The target is RNA 2',3'-cyclic phosphodiesterase from Methylomonas.

Target sequence: MKRLFFALWPNQDTRRQCNQLSLKMLGCGKPVAANNLHVTLLFLGLVDAAGQQAVSKAACRIAIEPFCLAFDRVDFWKKPAIVCLRAEQVDRVLSTWVETLTVAALENGIAVDQRPYKPHVTLLRKAKQLPVAEFEPIIWRAEGFCLVESCSTPSGVEYRVLERWGLSA

Starting nanobody binder (numbered sequentially, like the target): QVQLVESGGGLVQVGGSLRLSCVVSGSKSALVLVGWYRQAPGKRREMVADISLSGSTNYAGSVKGRFTISRDNAKKTSYLQMNNVKPEDTGVYYCRLIYFEGYWGQGTQVTVSS

All structures and outcomes here come from computational prediction rather than measurement, and real binding may differ.

In trial 1, if V32->S/D50->S/E101->Y is made in the starting binder, it is predicted to bind far worse. In the starting design, V32 in CDR1 packs on target T96, E99 and T100, and D50 in CDR2 forms a salt bridge with target R92. E101 in CDR3 meets target R61 through packing, a salt bridge and a hydrogen bond between backbones. The variant cannot be placed reliably on the target. Losing a nonpolar contact and both arginine-facing carboxylates could explain this, but the individual effects cannot be separated. The starting design remains the reference, the best design so far, on which the next trial builds.

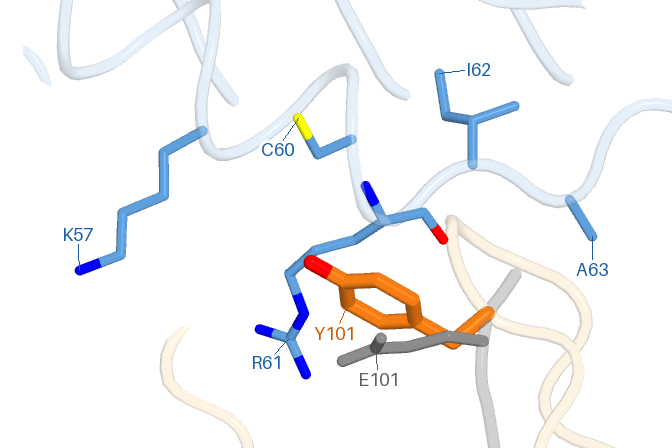
E101->Y is shown near target R61, I62 and A63 with the variant laid onto the earlier pose, the old side chain in gray, the new one in orange and target residues in blue. In every panel, a dashed line is a polar contact in that particular model; only those that persist from model to model count as bonds in the text.

In trial 2, Y99->G can be thought of as a predicted downgrade to binding. The binder's Y99, in CDR3, packs on target E65, V93 and T96 and pairs its backbone with that of target A63. Glycine keeps the hydrogen bond but has no side chain to pack, and the pose shifts. Binder V32 leaves target E99 and T100, binder L33 trades target T96 for E99 and V103, and binder S29 reaches target E107. These new contacts apparently do not make up for what is lost, and the reference is unchanged.

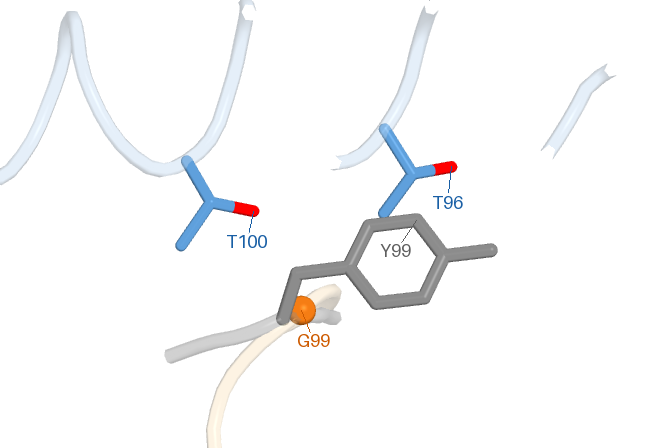
Y99->G is shown near target T96 and T100, with the old binder laid onto the new pose.

In trial 3, the binder bearing K28->Y is predicted to bind more strongly. K28, in CDR1, only grazes target E107. Tyrosine packs on that glutamate and forms a backbone-mediated hydrogen bond to it, while neighboring binder S29 gains packing on target T100 and A104. In this pose, the broad ring probably offers a steadier contact than a flexible lysine and helps settle CDR1 against the helix. The variant becomes the reference.

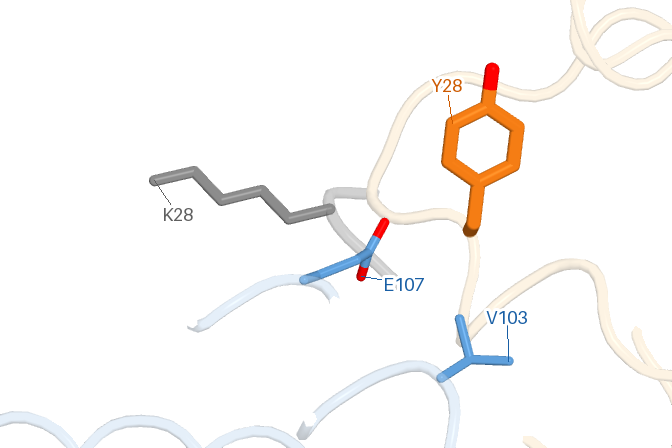
K28->Y is shown near target V103 and E107, with the old binder laid onto the new pose.

In trial 4, under Y99->G, now in the Y28 background, predicted binding is far worse. The substitution again removes the ring that lies on target E65, V93 and T96, and this time no dependable pose emerges. Both the missing packing and the extra backbone freedom of glycine may unsettle this version of CDR3. The contacts do not explain why the penalty is larger than in trial 2. The reference keeps Y99.

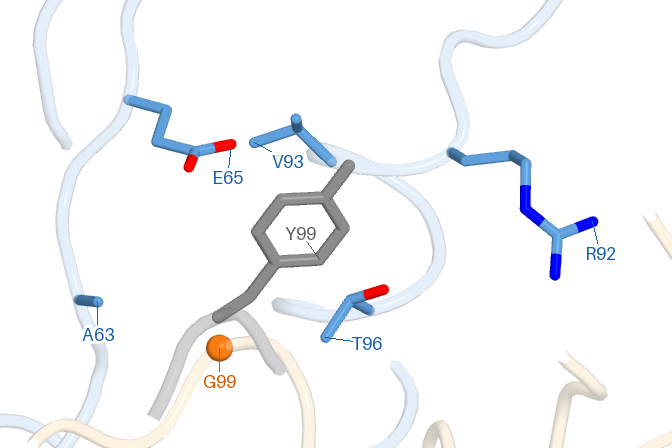
Y99->G is shown with target A63, E65, V93 and T96.

In trial 5, if L33->F is made, the binder is expected to bind far worse. In the reference, this CDR1 leucine packs on target R92, the arginine that also pairs with binder D50. With phenylalanine, the model finds no convincing arrangement of the complex. An aromatic ring can stack on arginine, but this site may need the size and branched shape of leucine more than added nonpolar surface. L33 is retained.

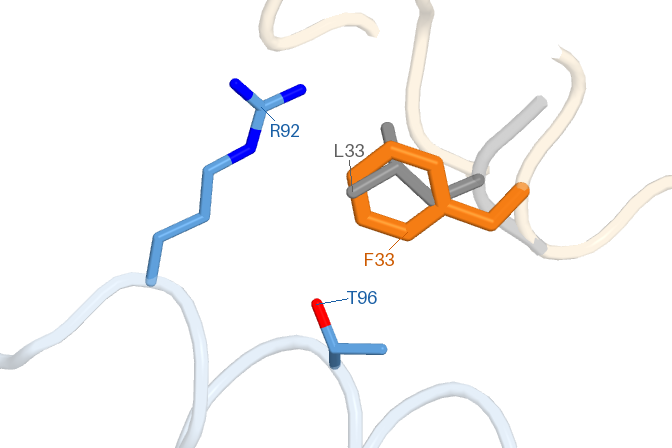
L33->F is shown with target R92 and T96.

In trial 6, L33->G/F100->S/E101->I amounts to a large predicted downgrade. In the reference, binder L33 packs on target R92, binder F100 packs on target R61 and T100, and binder E101 holds R61 by both side chain and backbone. The variant has no trustworthy pose. It gives up hydrophobic side chains in CDR1 and CDR3 together with a charge pair, so it plausibly weakens several parts of the interface at once. No single substitution can be blamed, and none is kept.

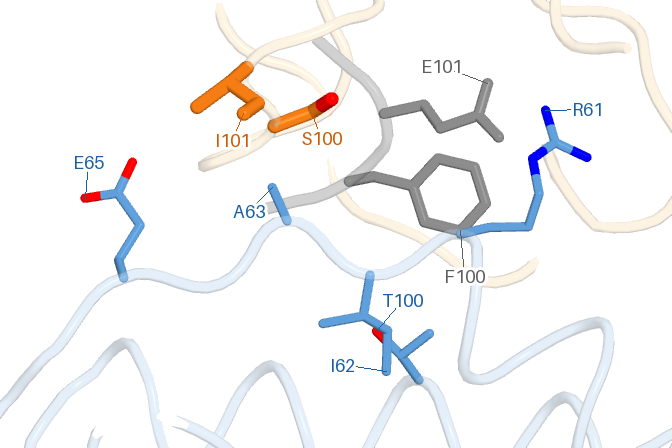
F100->S/E101->I is shown near target R61, I62, A63 and T100, with the variant laid onto the earlier pose.

In trial 7, the binder bearing V32->L is predicted to bind much less strongly. Valine packs on target E99 and T100, whereas the longer leucine packs on T100 and V103. Binder S29 loses its contacts with target T100, V103 and A104. In exchange, binder Y28 reaches target R61 and A104, and binder S56 hydrogen-bonds to target R92. Valine seems to have the shape that lets CDR1 lie close to the helix, and the gains elsewhere do not compensate for disturbing that fit. The reference stands.

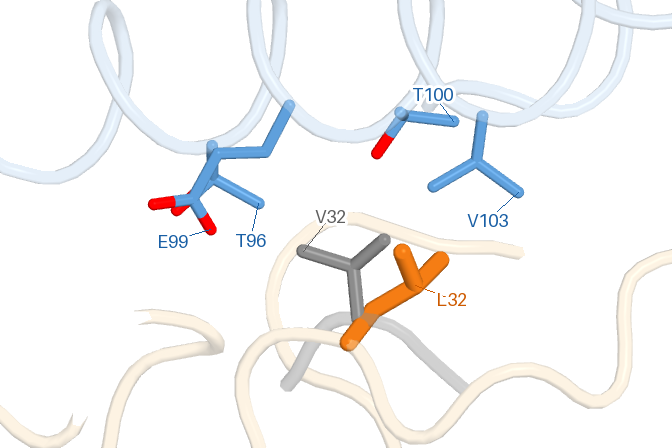
V32->L is shown with target T96, E99, T100 and V103.

In trial 8, under I98->H, computed binding is far worse. The binder's I98, in CDR3, makes only marginal contact with target T96, and histidine does little more than brush T96 and T100. The pose nevertheless shifts, and binder S29 comes away from target T100, V103 and A104. Binder Y28 now packs on target L106, binder V32 packs on target V103, and binder L33 gains a backbone-mediated hydrogen bond to target E99. The effect is probably indirect, with a polar ring supporting the loops less well than a branched aliphatic side chain. The substitution is discarded.

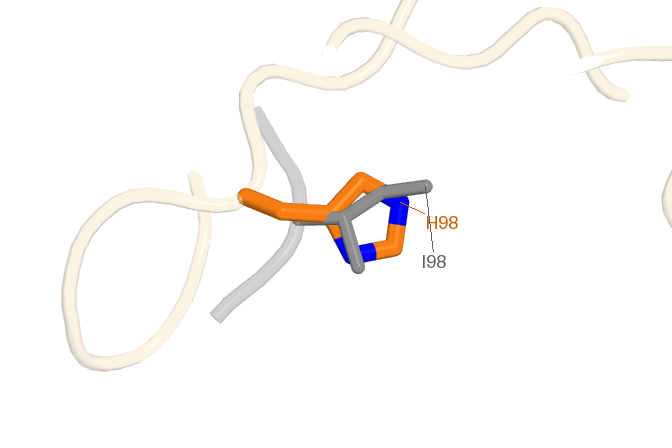
I98->H is shown with the old binder laid onto the new pose, and no target residue is close enough to be drawn.

In trial 9, if Y99->A is made, the binder is predicted to bind far worse. Alanine preserves the backbone hydrogen bond with target A63 but loses the packing on target E65, V93 and T96. Binder E101 shifts its packing from target R61 to A63, binder L33 leaves target R92, and binder S29 leaves target T100. With the neighboring CDR3 residues as they are, the tyrosine appears to steady contacts well beyond its own. The reference is unchanged.

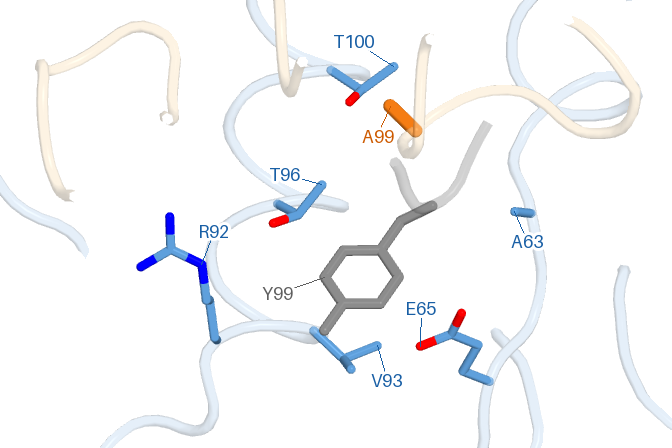
Y99->A is shown with target A63, E65, V93 and T96.

In trial 10, S29->D/V32->T/L33->N can be read as a large downgrade in predicted binding. In the reference, binder S29 lies on target T100, V103 and A104, binder V32 on target E99 and T100, and binder L33 on target R92. The variant's position on the target is uncertain. Making these CDR1 residues more polar would raise the cost of burying them, and the aspartate would bring negative charge near target E107. Either effect could contribute, but the trial isolates neither. The reference is retained.

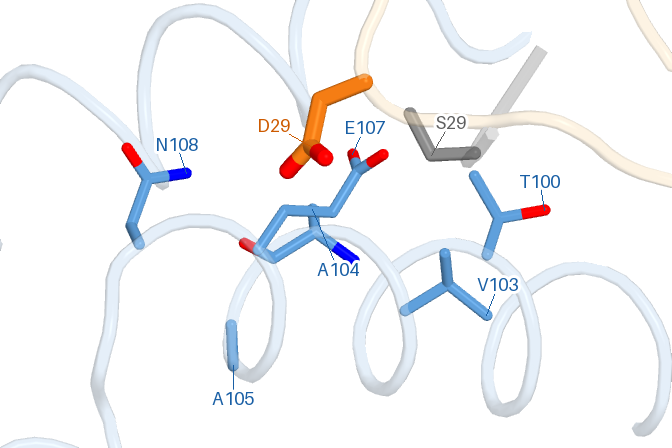
S29->D is shown near target T100, V103, A104 and E107, with the variant laid onto the earlier pose.

In trial 11, the binder bearing Y99->R is expected to bind much less strongly. Tyrosine packs on target E65, V93 and T96, and although arginine could in principle pair with E65, the model gives no reliable complex. A flexible, charged side chain is probably a poor substitute for the ring in this loop, especially near target R92. Like glycine and alanine alone, arginine is not carried forward.

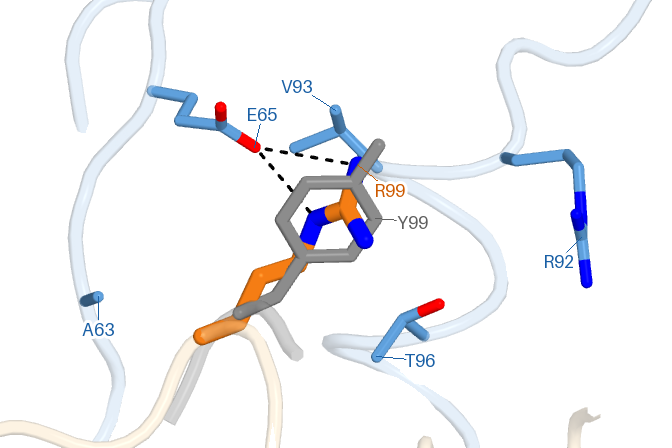
Y99->R is shown with target A63, E65, R92, V93 and T96.

In trial 12, under I98->V/Y99->G/E101->G, predicted binding is better. Binder V98 skims target T96, as isoleucine did. G99 gives up the tyrosine's contacts and sits only loosely against target R61, I62, A63, T96 and T100. G101 loses the packing and salt bridge with target R61 but keeps the hydrogen bond between backbones. The pose shifts and CDR2 engages target E99, with backbone-mediated hydrogen bonds from binder L53 and S54 and a further bond from the S54 side chain. Meanwhile, binder Y28 loses its hydrogen bond to target E107, and binder S29 leaves target T100 and V103.

Because Y99->G alone is unfavorable in trials 2 and 4, its effect evidently depends on its neighbors. A slimmer, more flexible CDR3 may allow the binder to reseat with CDR2 against the helix, though no single substitution can take the credit. All three enter the new reference.

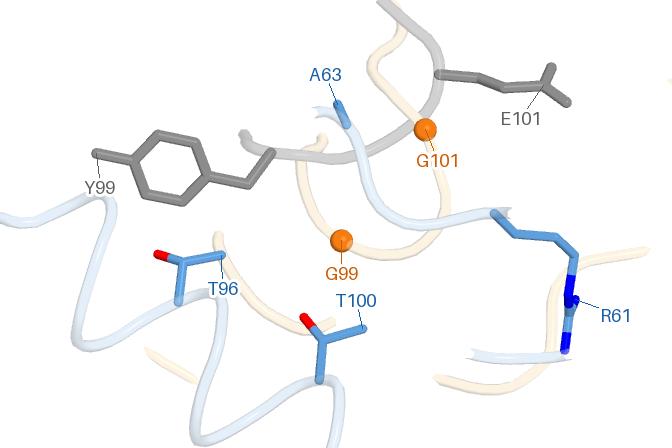
Y99->G/E101->G is shown near target R61, A63, T96 and T100, with the old binder laid onto the new pose.

In trial 13, if D50->T is made, the binder is predicted to bind far worse. Binder D50 packs on target R92 and forms a salt bridge with it. Threonine is neutral and cannot reproduce that pairing, and the variant has no well-defined pose. This single substitution suggests that the carboxylate is an important anchor, consistent with trial 1, which also removes it. D50 is kept.

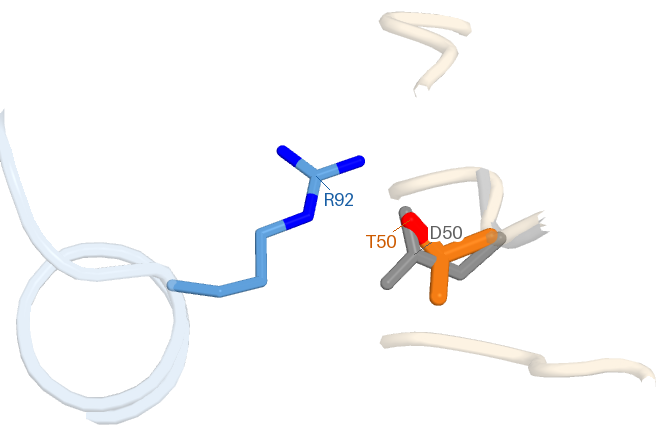
D50->T is shown near target R92, with the variant laid onto the earlier pose.

In trial 14, Y28->K counts as a predicted upgrade to binding. In the current pose, binder Y28 has no consistent contact with the target, and neither does the restored lysine. Nearby, binder A30 gains a backbone-mediated hydrogen bond to target E107. The advantage of tyrosine in trial 3 thus seems tied to a pose in which it could reach E107. Lysine may better suit an exposed position near an acidic residue, although no direct contact demonstrates this. The variant becomes the reference.

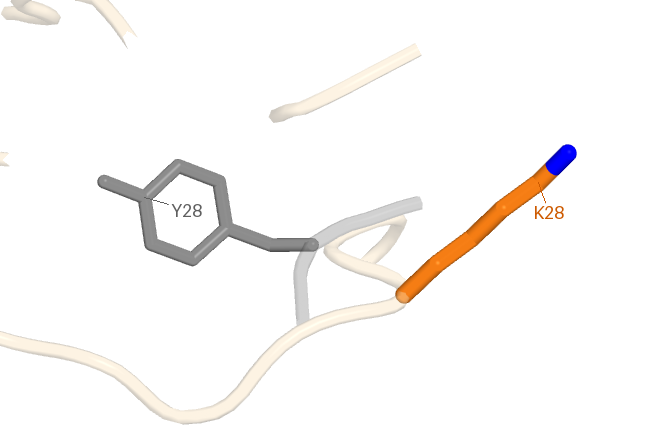
Y28->K is shown, with no target residue close enough to be drawn.

In trial 15, the binder bearing L53->K is predicted to bind much less strongly. L53, in CDR2, makes a backbone-mediated hydrogen bond to target E99. Lysine could in principle keep that bond and add a salt bridge, yet the complex cannot be modelled with confidence. The contacts offer no clear explanation, though leucine may help shape the loop that meets E99. The reference keeps L53.

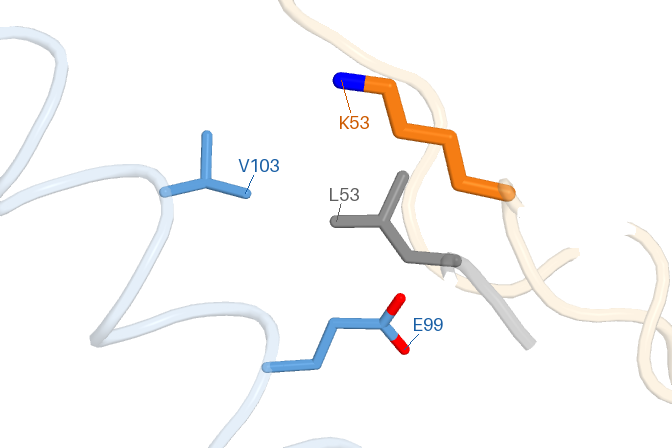
L53->K is shown with target E99 and V103.

In trial 16, under L33->G, expected binding is far worse. Binder L33 still packs on target R92, and without its side chain no credible pose is found. Glycine removes that packing surface and may also loosen CDR1. Together with the phenylalanine of trial 5, this suggests that the site needs a close fit and tolerates neither a bulkier side chain nor an absent one. The reference is unchanged.

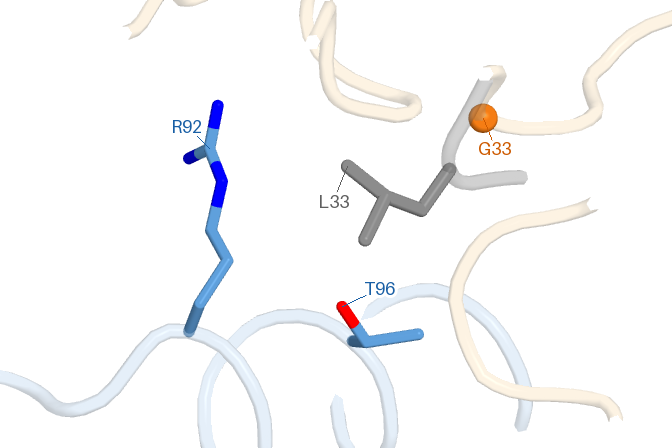
L33->G is shown near target R92 and T96, with the variant laid onto the earlier pose.

In trial 17, if S52->T/F100->Y/G101->P is made, the binder is predicted to bind far worse. In the reference, binder S52 in CDR2 lightly contacts target R92 and E99. Binder F100 nests among target A58, R61, I62, T100, V103 and A104, and binder G101 pairs its backbone with that of R61. The variant cannot be positioned reliably. Tyrosine would bring a hydroxyl into a largely nonpolar pocket, proline would restrict the backbone and remove its amide hydrogen, and threonine might crowd CDR2. These possibilities are not separated, and the substitutions are discarded.

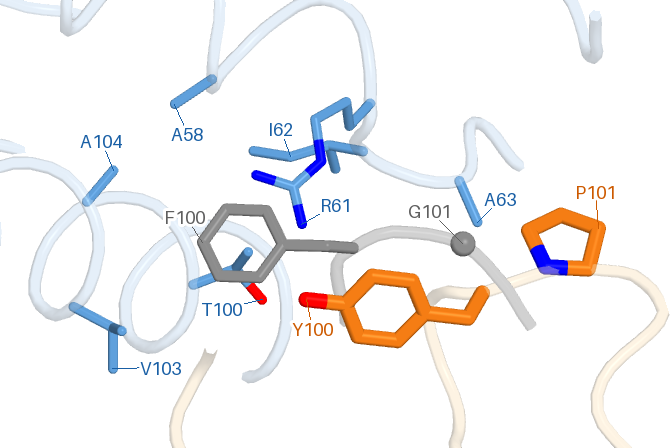
F100->Y/G101->P is shown near target A58, R61, I62, T100, V103 and A104, with the variant laid onto the earlier pose.

The best design overall is that of trial 14, which is predicted to bind far better than the starting design and has a confidently modelled interface. With K28 restored, it differs from the start only by I98->V/Y99->G/E101->G.

Final binder sequence: QVQLVESGGGLVQVGGSLRLSCVVSGSKSALVLVGWYRQAPGKRREMVADISLSGSTNYAGSVKGRFTISRDNAKKTSYLQMNNVKPEDTGVYYCRLVGFGGYWGQGTQVTVSS

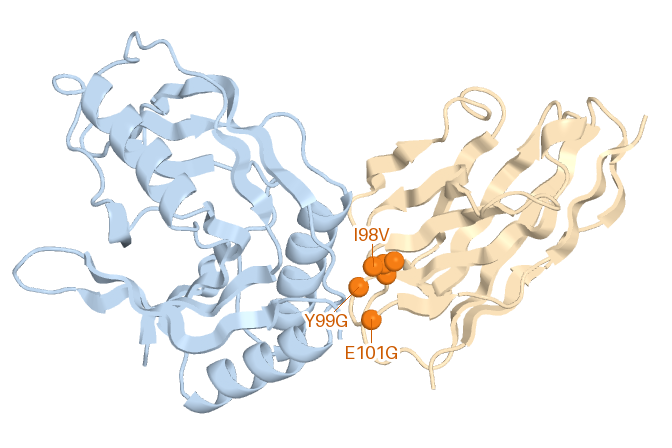
The whole final complex is shown with the target in pale blue, the binder in pale orange and the side chains that differ from the start as orange spheres.

The predictions favor a binder that covers the target's helical face from R92 to E107 and follows the neighboring backbone at R61 to A63. In CDR3, they favor a nonpolar aromatic ring, F100, in the pocket formed by target A58, R61, I62, T100, V103 and A104. The glycines on either side, G99 and G101, hydrogen-bond to the backbones of target A63 and R61, and they are favored as a set with V98. Target R92 is best met by a carboxylate at binder position 50 and a leucine at 33, supported by hydrogen bonds from binder S56. Target E99 takes hydrogen bonds from binder L53 and S54. In CDR1, a compact valine at 32 suits target E99 and T100, while the small S29 and A30 hydrogen-bond to target E107 and A30 also packs on target V103.

The predictions disfavor removing the charge at binder position 50, enlarging V32, replacing L33 with a ring or with glycine, and placing lysine at 53 or histidine at 98. They also disfavor replacing Y99 without changing its neighbors. The combinations that make the CDR1 contacts more polar or that replace F100 fare poorly too, although their individual substitutions are not all tested alone. At position 28, tyrosine is favored only in the pose where it reaches target E107, and lysine is preferred in the final one.